Target, the killer suppression protein HigA from Eubacteriales: MYIIFKDKKLEKTCLNQRRLIQKLGPENGRKMIQRLDSLRAADSLGIMLEFRIGGCHLLKEDRKGTCGLFLEHPYRLIIEPVWDVEPEDISQVNYYEVTVIRVLEVIDYHGN

Starting minibinder, 91 residues: DEEEEEFNRLFGDDNYRKFKFGRDILKELIKKLLKELEDENTKEKERLKRLLKFLEKIPIDSLPFNDSFIDILLFIIKIFIKVKRERRRRR

The target site comprised helical residues Lys31, Gln34, Arg35, Asp37, Ser38, Ala41, Ile47, Glu50, Phe51 and Tyr96, and loop residues Ala42, Asp43, Arg52, Ile53 and Gly54. The binder met it with helix 3, the following loop and helix 4. All structures and binding effects described here were computed; none were measured.

## Variant 1: positions 53 and 66

Our calculations indicated that p.Lys53Gly/p.Asn66His was neutral toward complex formation. Glycine removed a helix 3 salt bridge to target Asp43. Meanwhile, loop residue 66, previously without lasting contact, packed as histidine against target Gln34 and Ile53 and hydrogen-bonded to Arg35 and Ser38. Gain and loss may have cancelled, and the starting sequence remained the working design.

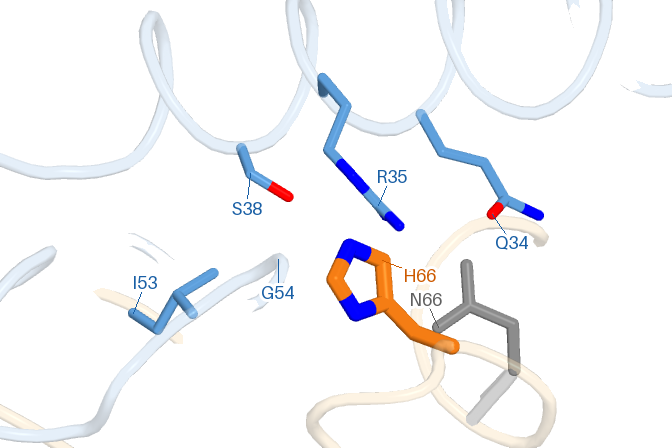
p.Asn66His near target Gln34, Arg35, Ser38 and Ile53, with the old side chain gray, the new one orange and target residues blue. Only one of the repeated predictions is pictured each time, with dashes for its possible hydrogen bonds; a bond that most other predictions lack is treated as absent in the text.

## Variant 2: positions 51 and 54

Relative to the working design, p.Leu51Glu/p.Phe54Asp was predicted to be highly detrimental to binding. In helix 3, Leu51 had rested against target Phe51, and Phe54 against target Ser38, Ala41, Ala42, Ile47 and Ile53. The variant could not be placed reliably, plausibly because carboxylates are costly to bury against a largely nonpolar surface.

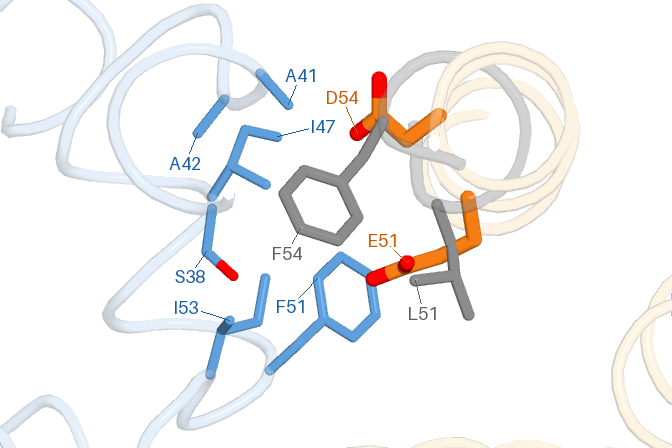
p.Leu51Glu/p.Phe54Asp laid onto the earlier design's pose, near target Ala41, Ile47, Phe51 and Ile53.

## Variant 3: positions 54 and 57

The p.Phe54Thr/p.Lys57Gly variant performed far worse than the working design in the predictions. Again, no trustworthy complex emerged. Threonine is probably too small to cover the patch under Phe54, while glycine lacks the side chain with which Lys57 had touched target Ala41 and paired with Asp43. Either loss could have been responsible.

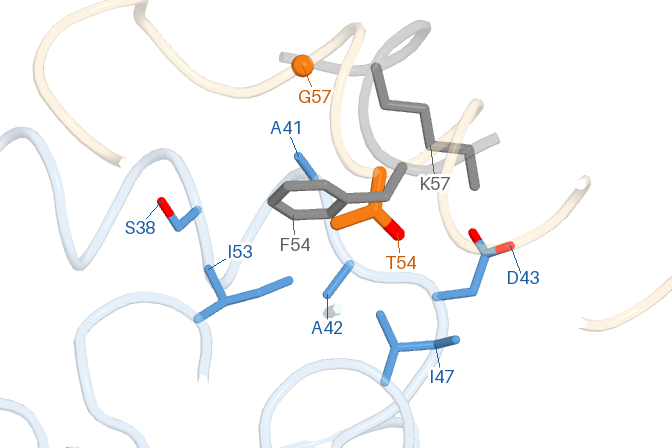
p.Phe54Thr/p.Lys57Gly with target Ser38, Ala41, Ala42, Asp43, Ile47 and Ile53.

## Variant 4: positions 71 and 72

With p.Asp71Thr/p.Ile72Leu, the protein was likely a better binder, and it became the working design. In helix 4, Thr71 grazed target Phe51, where aspartate had made no lasting contact. Ile72 had brushed target Phe51 and Ile53; leucine brushed only Phe51. Such faint contacts explained little, though removing a charge beside an aromatic ring may have helped.

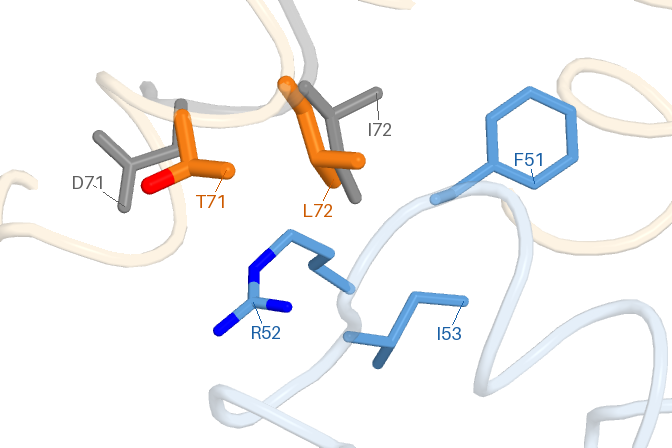
p.Asp71Thr/p.Ile72Leu beside target Phe51, Arg52 and Ile53.

## Variant 5: positions 58, 68 and 72

With p.Ile58Tyr/p.Ser68Ile/p.Leu72Tyr in place, predicted binding fell sharply. Loop residue 58 traded packing on target Ala41 for packing and a hydrogen bond with Ser38. Binder residue 68 shifted its faint contact from target Arg35 and Gly54 to Gln34, and Tyr72 settled against target Ile53. The new contacts did not explain the loss, although three bulkier side chains may have disturbed the fit.

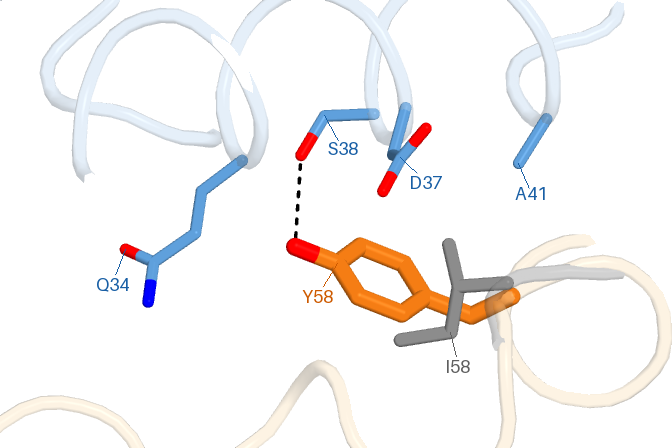
p.Ile58Tyr near target Gln34, Asp37, Ser38 and Ala41.

## Variant 6: positions 60 and 68

Our calculations indicated that p.Ile60Ala/p.Ser68Asp favored complex formation, and both substitutions joined the working design. Loop residue 60 stayed off the target. In helix 4, Ser68 had only skimmed target Arg35 and Gly54, whereas aspartate formed a salt bridge with Arg35. This charge pairing was the likeliest source of the gain, though it was not tested alone.

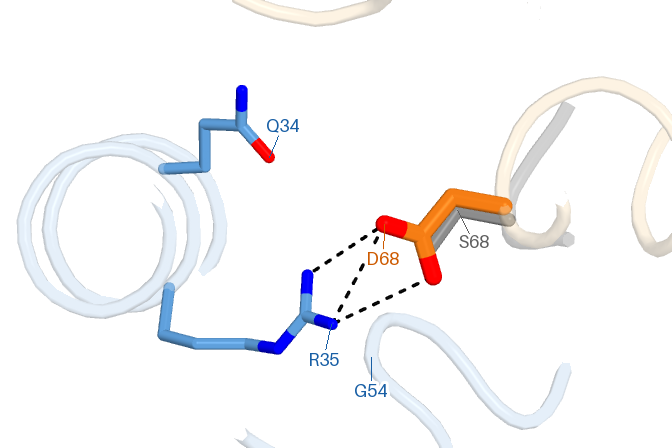
p.Ser68Asp with target Gln34, Arg35 and Gly54.

## Variant 7: positions 53 and 64

The pair p.Lys53Arg/p.Pro64Ala was likely neutral for binding and was not adopted. Arginine preserved the salt bridge to target Asp43, while alanine lost the loop proline's contact with target Gln34. Elsewhere, binder Asp68 hydrogen-bonded to the target Gly54 backbone, and binder Leu72 gained packing on target Phe51 as Arg50 lost it. These small exchanges apparently balanced.

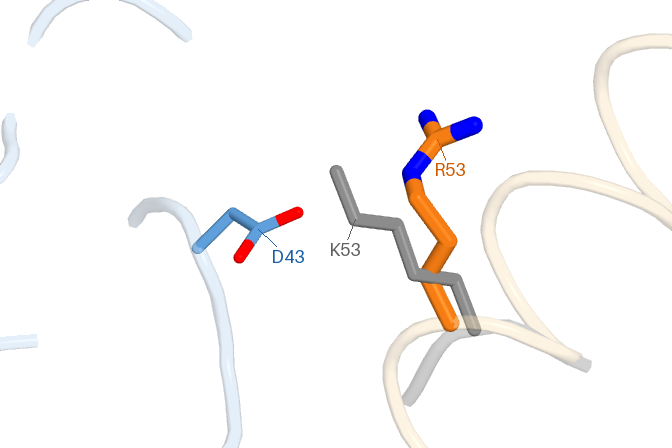
p.Lys53Arg beside target Asp43.

## Variant 8: positions 4, 67 and 75

The p.Glu4Ile/p.Asp67Glu/p.Phe75Ser variant was predicted to outperform the working design, and replaced it. Residues 4 (helix 1) and 67 (helix 4) had no persistent target contact before or after. Phe75, in helix 4, had packed against target Phe51, which serine scarcely reached. Binder Arg50 also lost packing on target Ile47 and Phe51, and Phe54 on Ile47. The contacts did not account for the improvement, but the ring at 75 appeared dispensable.

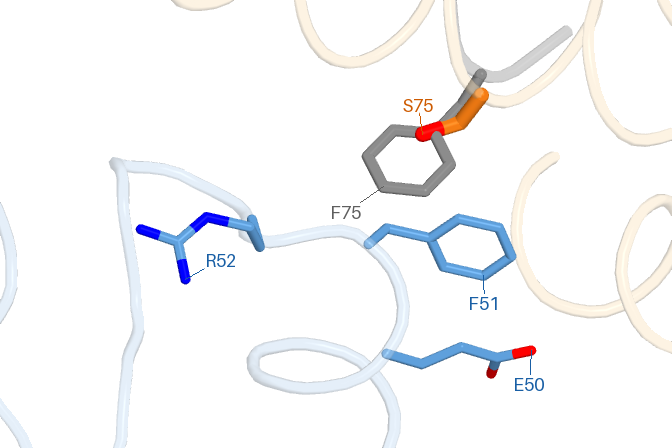
p.Phe75Ser near target Glu50, Phe51 and Arg52.

## Variant 9: positions 77 and 91

A binder carrying p.Ile77Gly/p.Arg91Gln was likely on par with the working design, which stayed unchanged. Neither residue 77, in helix 4, nor the C-terminal residue 91 engaged the target in either form. Glycine usually destabilizes helices, but no such cost showed in predicted binding.

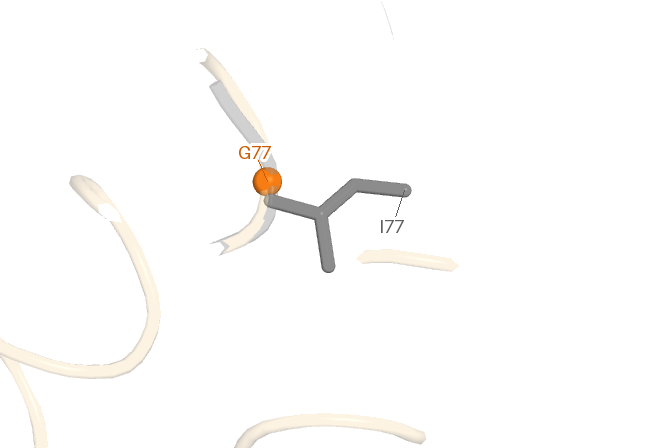
p.Ile77Gly, with no target residue close enough to be drawn.

## Variant 10: positions 32 and 53

With p.Lys32Val/p.Lys53Arg in place, computed binding stayed level, and neither was kept. Residue 32, in helix 2, remained clear of the target. Arg53 retained the salt bridge to target Asp43, though not lysine's packing against it, and binder Ile79 gained contact with target Phe51. Either cation seemed to suit the aspartate.

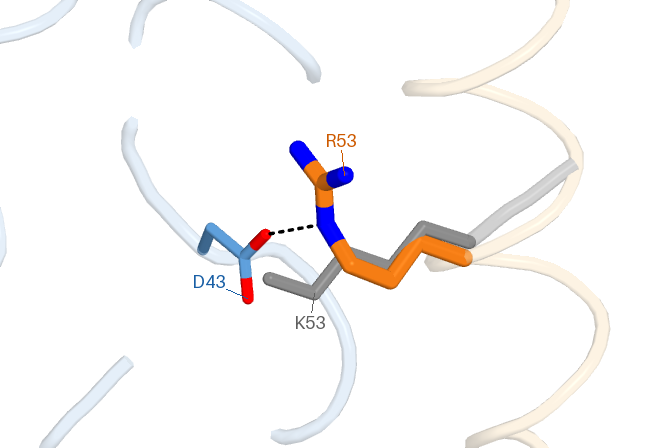
p.Lys53Arg and target Asp43.

## Variant 11: positions 51 and 58

Our calculations indicated that p.Leu51Met/p.Ile58Leu left complex formation about unchanged, so the working design stood. Methionine packed against target Phe51 as leucine had, and Leu58 extended its reach from target Ala41 to Asp37 and Ser38. Binder Arg50 regained target Ile47 and Phe51, and Ser62 hydrogen-bonded to target Asp37. Similar nonpolar side chains seemed interchangeable here, and extra contacts brought no evident benefit.

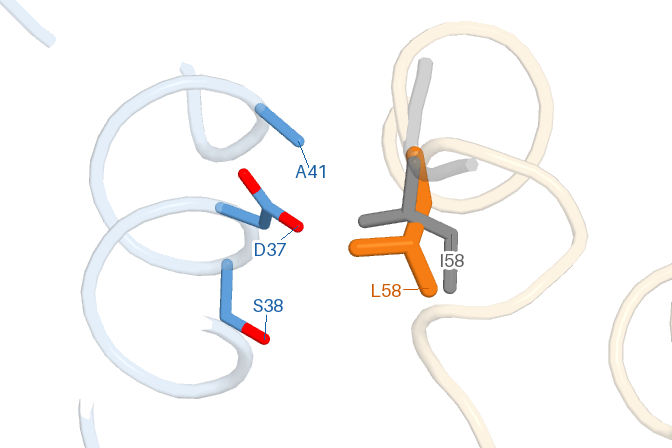
p.Ile58Leu with target Asp37, Ser38 and Ala41.

## Variant 12: positions 47, 50 and 66

The combination p.Arg47Tyr/p.Arg50Val/p.Asn66Tyr was expected to be strongly detrimental to binding. Both helix 3 arginines had formed salt bridges with target Glu50. Tyr47 kept packing on target Glu50 and Phe51 and added Tyr96, Val50 met target Ile47, and Tyr66 lost asparagine's faint touch on target Lys31.

Binder Leu48, Leu72 and Ile76 gained contact with target Phe51, but Lys53 left target Asp43 and Ile58 left Ala41. Added nonpolar packing apparently could not replace the lost charge pairs.

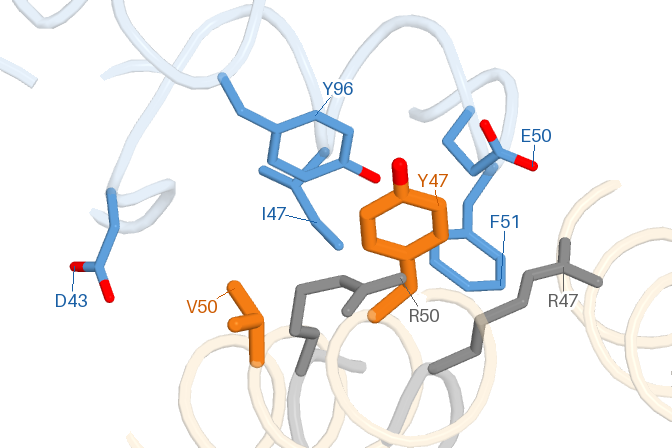
p.Arg47Tyr/p.Arg50Val near target Asp43, Ile47, Glu50, Phe51 and Tyr96.

## Variant 13: positions 53 and 71

The p.Lys53Arg/p.Thr71Asn variant performed on par with the working design in the models and was set aside. Arg53 again paired with target Asp43. Asn71 hydrogen-bonded to the backbone of target Phe51 and Arg52, which threonine had only grazed. Such bonds may do little more than replace bonds to water.

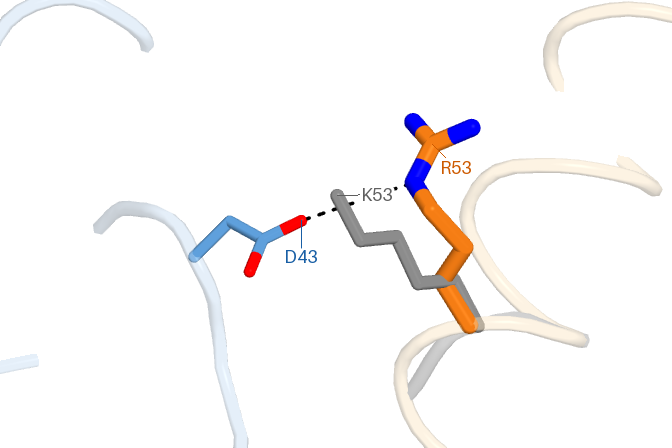
p.Lys53Arg next to target Asp43.

## Variant 14: positions 47 and 68

With p.Arg47Leu/p.Asp68Asn, the protein was likely a far poorer binder. Leu47 packed against target Glu50, Phe51 and Tyr96 but could form no salt bridge, and uncharged Asn68 lost target Arg35. Binder Arg50 moved from target Glu50 to Asp43 and Ile47, while Lys53 lost Asp43. Target Glu50 and Arg35 were thus both left without their charged partners, a plausible cause.

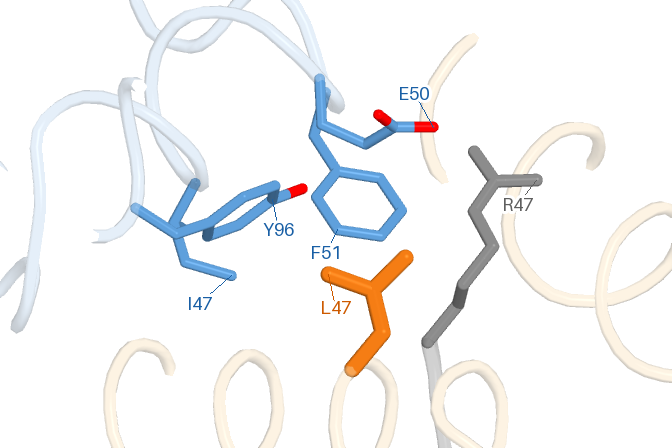
p.Arg47Leu with target Ile47, Glu50, Phe51 and Tyr96.

## Variant 15: positions 54 and 59

With p.Phe54Leu/p.Pro59Ser in place, predicted binding fell. Leu54 kept target Ala42 and Ile53 and gained Ile47, but lost Ser38 and Ala41. Ser59 exchanged proline's packing on target Asp37 for a backbone hydrogen bond. Binder Asp61 and Ser62 made new contacts around target Gln34 and Asp37, while Pro64 left Gln34. Leucine may have covered the patch less well than the ring, or the loop may have needed proline's rigidity.

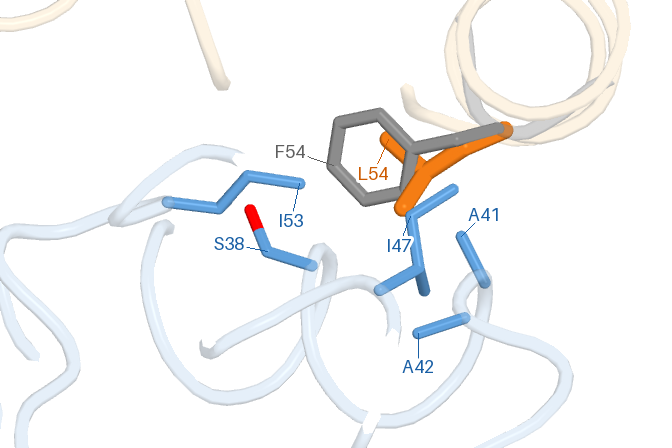
p.Phe54Leu with target Ser38, Ala41, Ala42, Ile47 and Ile53.

## Variant 16: positions 15, 25 and 80

Our calculations indicated that p.Asn15Ile/p.Ile25Leu/p.Phe80Arg was neutral toward complex formation, and it was not adopted. These positions, in a loop, helix 2 and helix 4 respectively, made no lasting target contact before or after. Binder Pro64 lost its packing on target Gln34 without apparent cost.

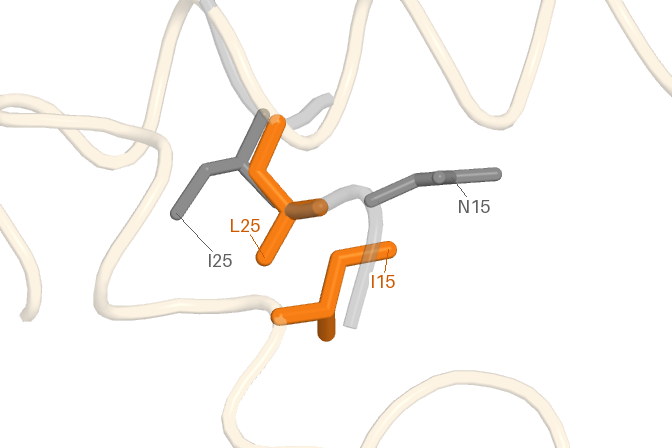
p.Asn15Ile/p.Ile25Leu, with the old binder laid onto the new pose and no target residue close enough to be drawn.

## The resulting design

The best design was variant 8, carrying p.Glu4Ile/p.Ile60Ala/p.Asp67Glu/p.Ser68Asp/p.Asp71Thr/p.Ile72Leu/p.Phe75Ser. It was predicted to bind far better than the starting design, with a confidently modelled interface.

Its sequence: DEEIEEFNRLFGDDNYRKFKFGRDILKELIKKLLKELEDENTKEKERLKRLLKFLEKIPADSLPFNEDFITLLLSIIKIFIKVKRERRRRR

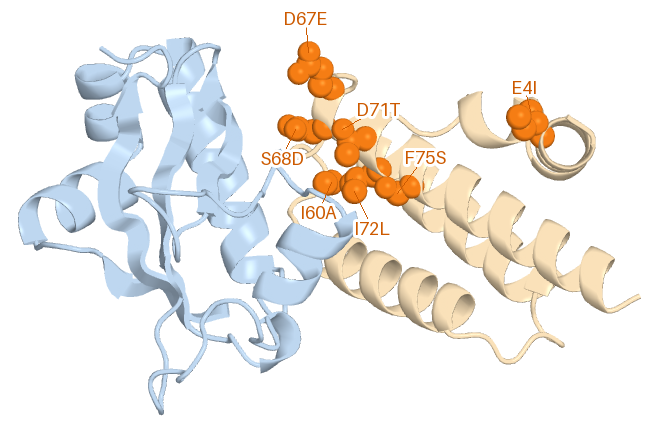
The whole final complex, with the target pale blue, the binder pale orange and side chains differing from the start as orange spheres.

## What the target wanted

The predictions favored a nonpolar center on the binder: phenylalanine at 54 over target Ser38, Ala41, Ala42 and Ile53, leucine or methionine at 51 against target Phe51, and isoleucine or leucine at 58 against target Ala41, followed by Pro59 on target Asp37.

Around it, they favored complementary charges: binder Arg47 and Arg50 for target Glu50, Lys57 for target Asp43, and Asp68 for target Arg35. Binder position 53 accepted lysine or arginine, and even glycine when accompanied by His66. Small, uncharged polar residues suited binder positions 71 and 75.

The changes to avoid, each tested only in combination, were acids in the nonpolar center, smaller residues at 54, bulky replacements at 58, 68 and 72 together, and trading the salt bridges to target Glu50 and Arg35 for nonpolar packing. More contacts did not by themselves mean better predicted binding.